Q: The target is the flagellar protein FliJ from Sulfitobacter: MSNLNELRELEAITKAKYDQQQQSFRRIQSEENRLRAELRKLDEMLLSSNNTDVRIGEMRAIGADVIWQGWVGRSKTELNLKLAQVLAIKEQQLQQVRQAFGKLQVAQQLITETNDDQRKKKGQSRLELAMDTALHRVKSD

The starting minibinder is: MLSRRIRRAFQRQDRVMRRLSRRRNRAIAGALSLAQRIASLSDEEFDREIERIKSDLPPELIAPLRELYRSVKSS

In silico complex, binder last:
Amino acid sequence: MSNLNELRELEAITKAKYDQQQQSFRRIQSEENRLRAELRKLDEMLLSSNNTDVRIGEMRAIGADVIWQGWVGRSKTELNLKLAQVLAIKEQQLQQVRQAFGKLQVAQQLITETNDDQRKKKGQSRLELAMDTALHRVKSD
Amino acid sequence: MLSRRIRRAFQRQDRVMRRLSRRRNRAIAGALSLAQRIASLSDEEFDREIERIKSDLPPELIAPLRELYRSVKSS
């Protein structure tokens, strides 16, 4: 009973750490999603520009299309660099989540083994009592 | 007893995770270094760097590096 209570407390501590690590992981996932959304906006802007009419032709005549394309290209490169960096951090945090989960699993396995040991000992005690009862009946006879 | 059993179990888990983490951590560092140097790489150099790290990283991390290289070349 005392050992099982200590294992339950260990399980609670390791669960709390796992939840904390999962929360940190979710925050980096949100940043990933934000960057991907910004990249999609740039792609949509490029698609809209390529489908436009006389106004684009006027921009080309004064060189504004080249300047605009340069801004989009540099912005896309910067976002892809940030995304690569965020994904590397996400992978490192995933390793930390897996480590915390592994410790939670160890605590849960120790609880299972302790319960199994107690069940085995209970079964042996019941068998010994049954054997003692049978022996007393035989002696009376 | 319980403290020793817990300590041993966590030590086994830590040894396994450290072994896996060392290889993956080197690959992560390689990926970050690659991302920072990507503008200075030829196609051959980029392919070589990707091949060096891709077996230790999930494809999810490799694909953004390819997208980054593509965007640099299209600029």
């Amino acid at each position: 009973m005392s050992n099982l209570n200590e294992l339950r407390e260990l399980e609670a501590i390791t669960k709390a750490k796992y939840d904390q690590q999962q929360q940190s992981f979710r925050r980096i996932q949100s940043e990933e999603n934000r960057l991907r959304a910004e990249l999609r906006k740039l792609d949509e802007m490029l698609l809209s520009s390529n489908n436009t009419d006389v106004r684009i032709g006027e921009m080309r005549a004064i060189g504004a299309d080249v300047i605009w394309q340069g801004w989009v290209g540099r912005s896309k490169t910067e976002l892809n660099l940030k995304l690569a960096q965020v994904l590397a951090i996400k992978e490192q945090q995933l390793q930390q989540v897996r480590q915390a989960f592994g410790k939670l699993q160890v605590a849960q396995q120790l609880i299972t083994e302790t319960n199994d040991d107690q069940r085995k000992k209970k079964g042996q005690s019941r068998l010994e009592l049954a054997m003692d009862t049978a022996l007393h009946r035989v002696k009376s006879d | 007893m319980l403290s020793r059993r817990i300590r041993r179990a966590f030590q086994r888990q830590d040894r396994v995770m450290r072994r896996l983490s060392r290889r993956r951590n080197r690959a992560i560092a390689g990926a970050l270094s690659l991302a920072q140097r990507i503008a200075s790489l030829s196609d051959e150099e980029f392919d070589r760097e990707i091949e060096r790290i891709k077996s230790d990283l999930p494809p999810e991390l490799i694909a953004p590096l390819r997208e980054l290289y593509r965007s640099v070349k299209s600029s």

All structures and binding changes here are computed predictions, not laboratory measurements.

Round 1 makes binder mutations M17T, I28H and A35V in helix 1. M17 touches target R98 and Q99, I28 meets target A88, E91 and Q92, and A35 grazes target L81 and A84. Does binding rise?

A: No, predicted binding falls, and no reliable placement emerges. The three effects cannot be separated.

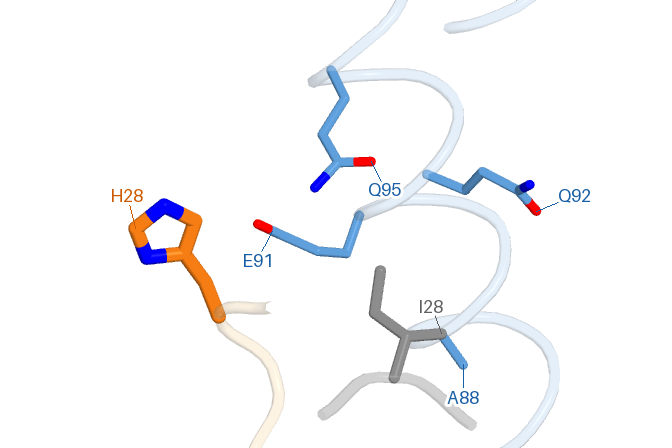
I28H near target A88, E91 and Q92, with the old side chain gray, the new one orange and target residues blue. Here and below, any dashes link polar atoms that lie close in one sampled model; the text follows the consensus of the predictions, so the two can differ.

Q: Round 2 tries L32R, where the helix 1 leucine rests on target Q85 and A88. Better or worse binder?

A: A worse one, in the prediction, with no convincing docking. Charged arginine probably suits this shallow contact less than leucine does.

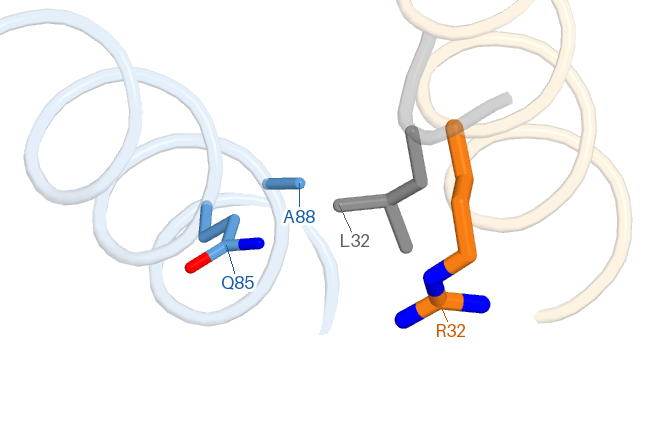
L32R beside target Q85 and A88.

Q: Round 3 combines I28M and L32M with P64L, whose helix 3 proline touches target L87. How does affinity change?

A: It is predicted to drop. All three positions stay hydrophobic, so shape may matter, but the complex is too uncertain to tell.

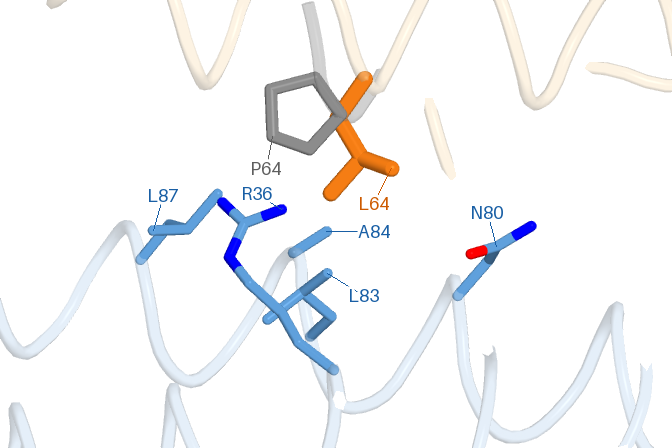
P64L near target L83, A84 and L87.

Q: Round 4 tries S21L in helix 1, where serine just reaches target Q95. Would one anticipate weaker binding?

A: Yes, weaker binding is expected, so the starting design remains the reference. The placement is unreliable, though leucine plausibly fits these polar surroundings poorly.

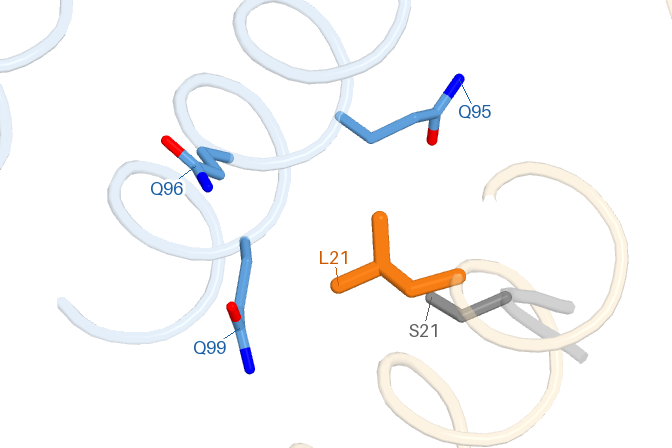
S21L near target Q95, Q96 and Q99.

Q: Round 5 pairs L2F with E60D. L2, in the opening loop, touches target N3, E6 and L7. E60, in helix 3, forms a salt bridge with target K90 near the like-charged target E32. Gain, loss or neutral?

A: A large predicted gain, making this the reference. F2 lies against target E6 and L10, and binder N25 gains a hydrogen bond to target Q95. D60 loses the bridge and stays near target E32. The ring may cover the target leucine better, but neither mutation is tested alone.

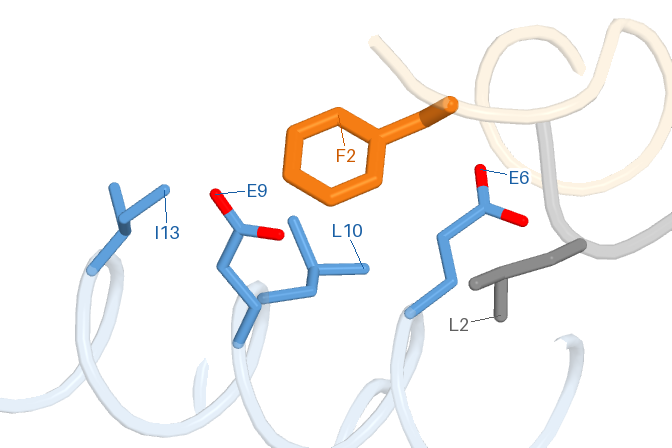
L2F beside target E6, E9, L10 and I13.

Q: Round 6 makes P64A, where proline now contacts target L83 and L87. True or false: affinity goes up?

A: True, computed affinity rises, and the mutation is kept. A64 touches target L83 and A84, and binder D60 pairs with target R36, although binder N25 and L68 lose contact with target Q95 and T77, respectively. Alanine probably lets helix 3 sit more comfortably than proline does.

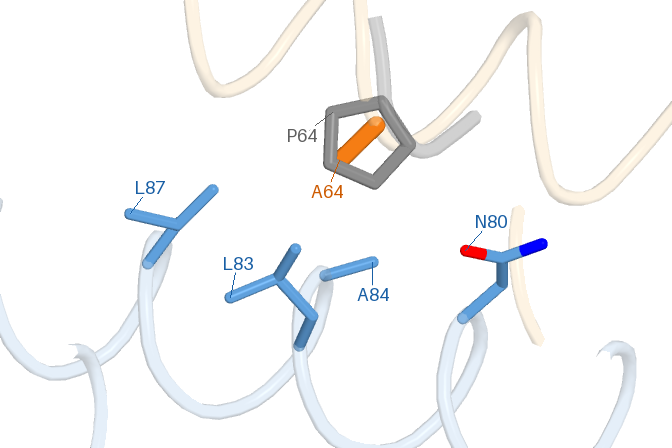
P64A near target L83, A84 and L87.

Q: Round 7 brings F10L, M17L and L68M. F10, in helix 1, sits among target L10, T14, K103 and V106. M17 still meets target R98 and Q99, and L68, in helix 3, meets target N80 and L81. Does binding rise?

A: No, modelled binding falls sharply, leaving no dependable complex. Losing a ring that spans two target helices is one possible cause.

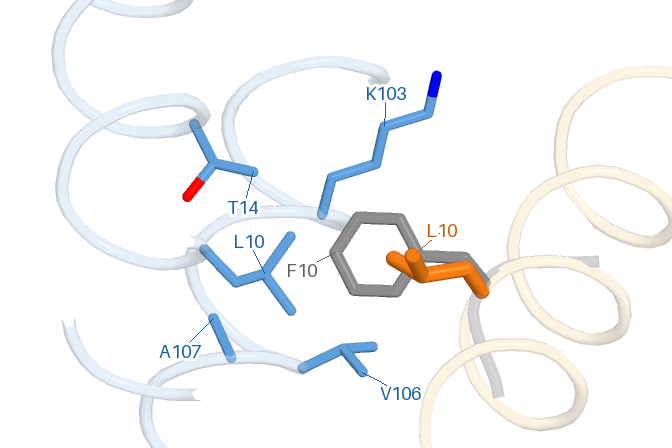
F10L among target L10, T14, K103 and V106.

Q: Round 8 introduces Q13Y, S21Q and A35I along helix 1. Q13 touches target G102 and V106, while S21 and A35 only brush target Q95 and L81, respectively. Better or worse?

A: Better, by prediction, and all three enter the reference. Y13 covers target Q99, G102, K103 and V106 and hydrogen bonds to the Q99 backbone. Q21 hydrogen bonds to the side chain and backbone of target Q95, and I35 reaches target A84 and Q85. Larger side chains seem to fill gaps, though individual credit is unknown.

Elsewhere, binder F2 adds target E9 and I13, and the binder's S3 backbone bonds to target E6. Binder M17 loses its contacts, and I28 leaves target A88.

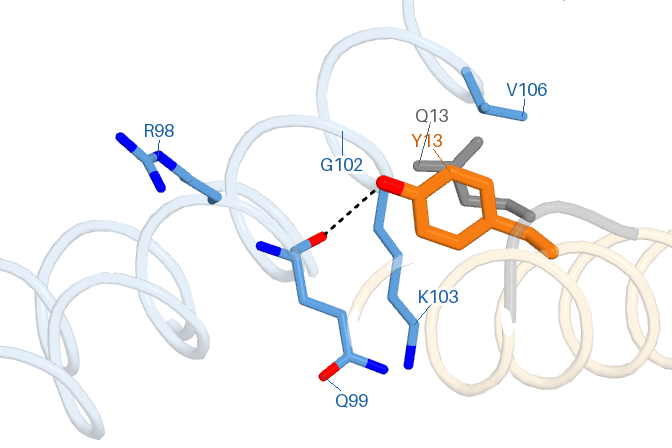
Q13Y beside target Q99, G102, K103 and V106.

Q: Round 9 tries L32D, where leucine now rests on target A88 alone. What happens to affinity?

A: It is predicted to drop steeply, with no trustworthy placement. Aspartate probably pays heavily for shedding water against an alanine that cannot offset its charge.

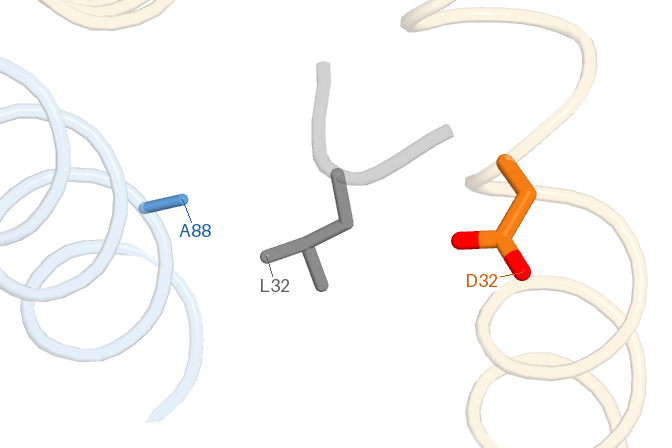
L32D beside target A88.

Q: Round 10 makes P59D, at a helix 3 position without lasting target contact. Should weaker binding be anticipated?

A: No, comparable binding is expected, and the reference stands. Aspartate also finds no consistent partner, which likely explains the indifference.

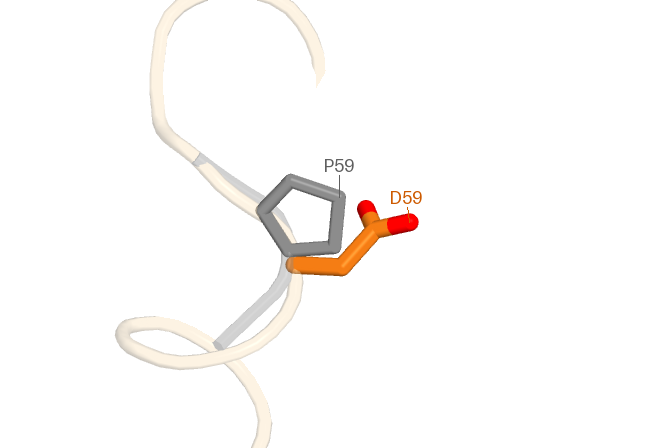
P59D, with no target residue close enough to draw.

Q: Round 11 pairs I6T with A64I. I6, in helix 1, touches target E6, L7 and L10, and A64 touches target A84. Gain, loss or neutral?

A: A predicted loss. T6 contacts target L110 instead, and binder F2 loses target E9 and I13. I64 adds target L83 and L87, so extra contact there does not ensure improvement. Looser packing near the binder's N-terminus may be responsible, though bulk at 64 could contribute.

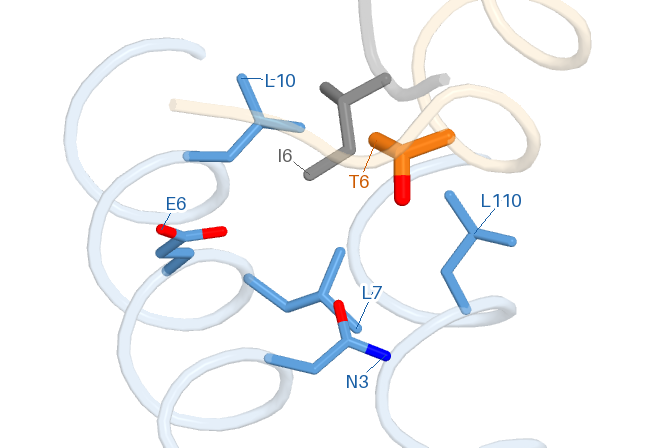
I6T near target E6, L7, L10 and L110.

Q: Round 12 combines L57W, D60N and L61R. Loop residue L57 grazes target E91, D60 pairs with target R36, and L61, in helix 3, lies on target L87 and A88. True or false: this boosts affinity?

A: False; computed affinity goes far down, and the docking is unresolved. Plausible causes include putting charge on a hydrophobic patch and removing the salt bridge.

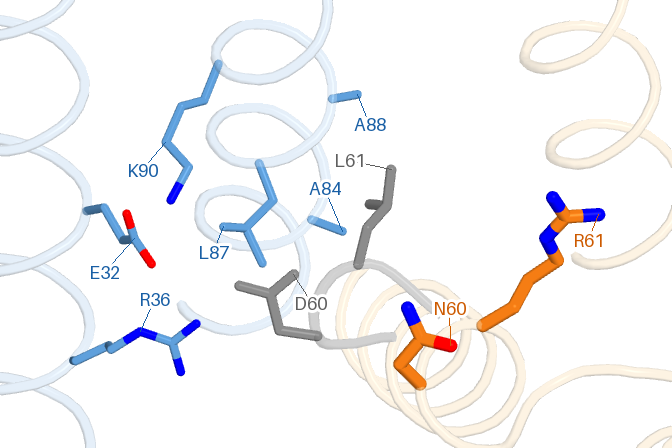
D60N and L61R near target E32, R36, L87 and A88.

Q: Round 13 makes R24D, I28Q and S71L. R24, in helix 1, bridges to target E91 and touches Q95. I28 meets target E91 and Q92. S71, in helix 3, touches target T77 and hydrogen bonds to N80. Does binding rise?

A: No, predicted binding falls greatly, without a credible complex. Aspartate may repel target E91, and leucine cannot keep serine's hydrogen bond, but the causes remain entangled.

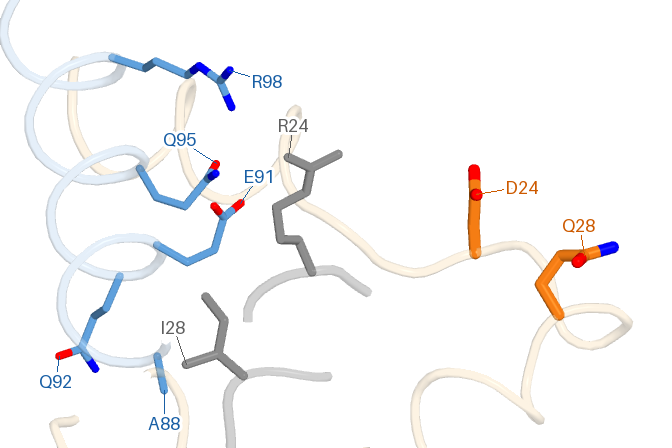
I28Q and R24D near target E91, Q92, Q95 and R98.

Q: Round 14 tries Y13E, I35Y and L68T. Y13 covers the area around target G102, I35 meets target A84 and Q85, and L68 meets target N80 and L81. Better or worse?

A: Much worse, as modelled, with no secure placement. Lost nonpolar surface at 13 and 68, or crowding at 35, could explain it.

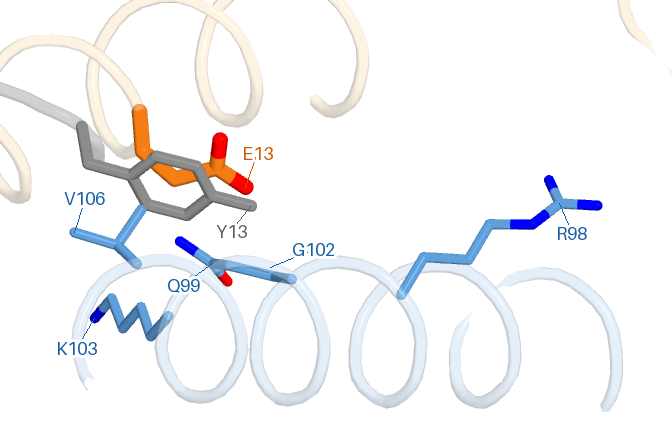
Y13E beside target Q99, G102, K103 and V106.

Q: Round 15 combines Q21G, L32Y and P59D. Q21 bonds to target Q95, L32 touches target A88, and P59 has no regular partner. How does affinity respond?

A: It is expected to fall a long way, and the new contacts are uncertain. Since P59D alone appears neutral, suspicion rests on glycine, which removes the bonding side chain and tends to loosen helices, and on the bulky tyrosine.

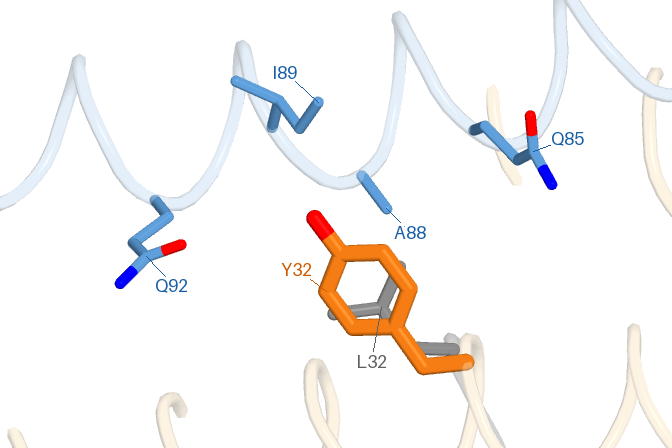
L32Y near target Q85, A88, I89 and Q92.

Q: Round 16 pairs F10I with L68D, changing the ring between target L10 and V106 and the leucine on target N80 and L81. Would one expect weaker binding?

A: Yes, far weaker binding is predicted, with no clear docking. Both variants lacking the ring fare badly, but both also alter binder L68, so either position could be responsible.

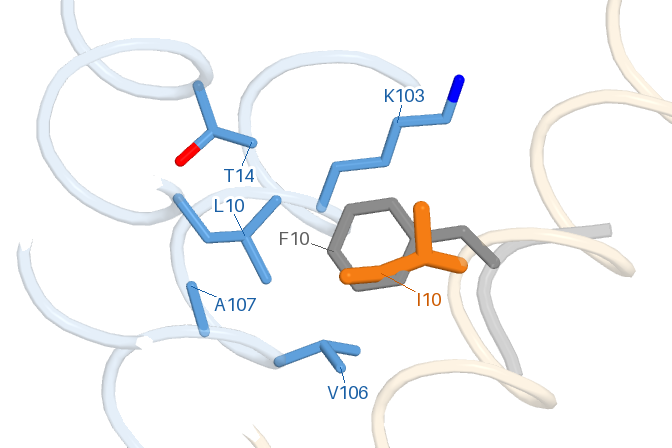
F10I among target L10, T14, K103 and V106.

Q: Round 17 makes L32K, I35M and L68Y. L32 touches target A88, I35 target A84 and Q85, and L68 target N80 and L81. Gain, loss or neutral?

A: A computed loss. K32 only skims target A88 and Q92, although M35 adds target L81 and Y68 adds target T77. Binder L61 and A64 gain contacts too, while F2 loses target E9 and I13. A penalty for charge at 32 would fit the arginine and aspartate results.

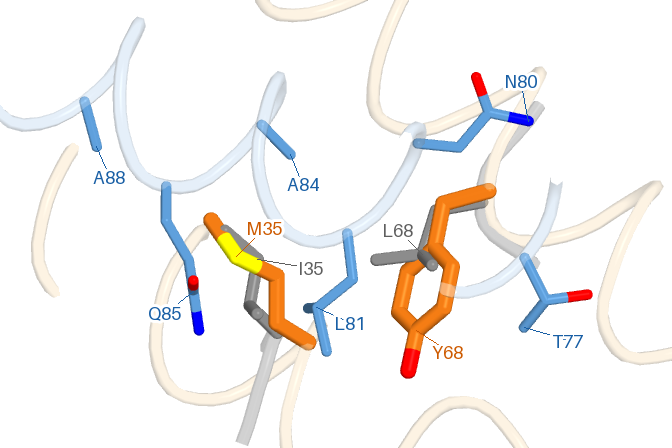
L68Y and I35M near target T77, N80, L81, A84 and Q85.

Q: Which design is best overall?

A: The round 8 design, carrying L2F, Q13Y, S21Q, A35I, E60D and P64A. It has a confidently modelled interface and is predicted to bind far better than the start: MFSRRIRRAFQRYDRVMRRLQRRRNRAIAGALSLIQRIASLSDEEFDREIERIKSDLPPDLIAALRELYRSVKSS

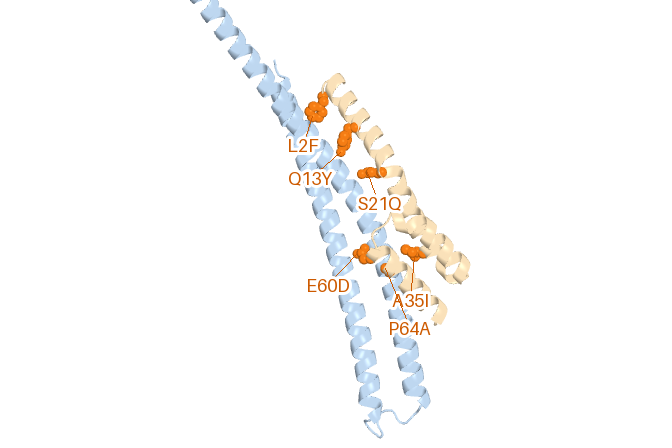
The final complex, with the target pale blue, the binder pale orange and the mutated side chains as orange spheres.

Q: What does this target want from a binder?

A: The predictions favor a long, largely hydrophobic face. At one end, binder F2, I6 and F10 gather around target L10, while aromatic Y13 covers target G102. Farther along, aliphatic binder residues I28, L32, I35, L61 and L68 line the target helix from N80 to Q92, with a small alanine at binder position 64.

They also favor matched polar partners: binder D14 with target Q99 and K103, Q21 with target Q95, R24 with target E91, D60 with target R36, and S71 with target N80.

Single mutations argue against charge at binder position 32, leucine at 21 and proline at 64. Combined mutations suggest, less firmly, avoiding loss of the rings at 10 and 13, charge reversal at 24, and polar replacements at 6, 28, 61 and 68.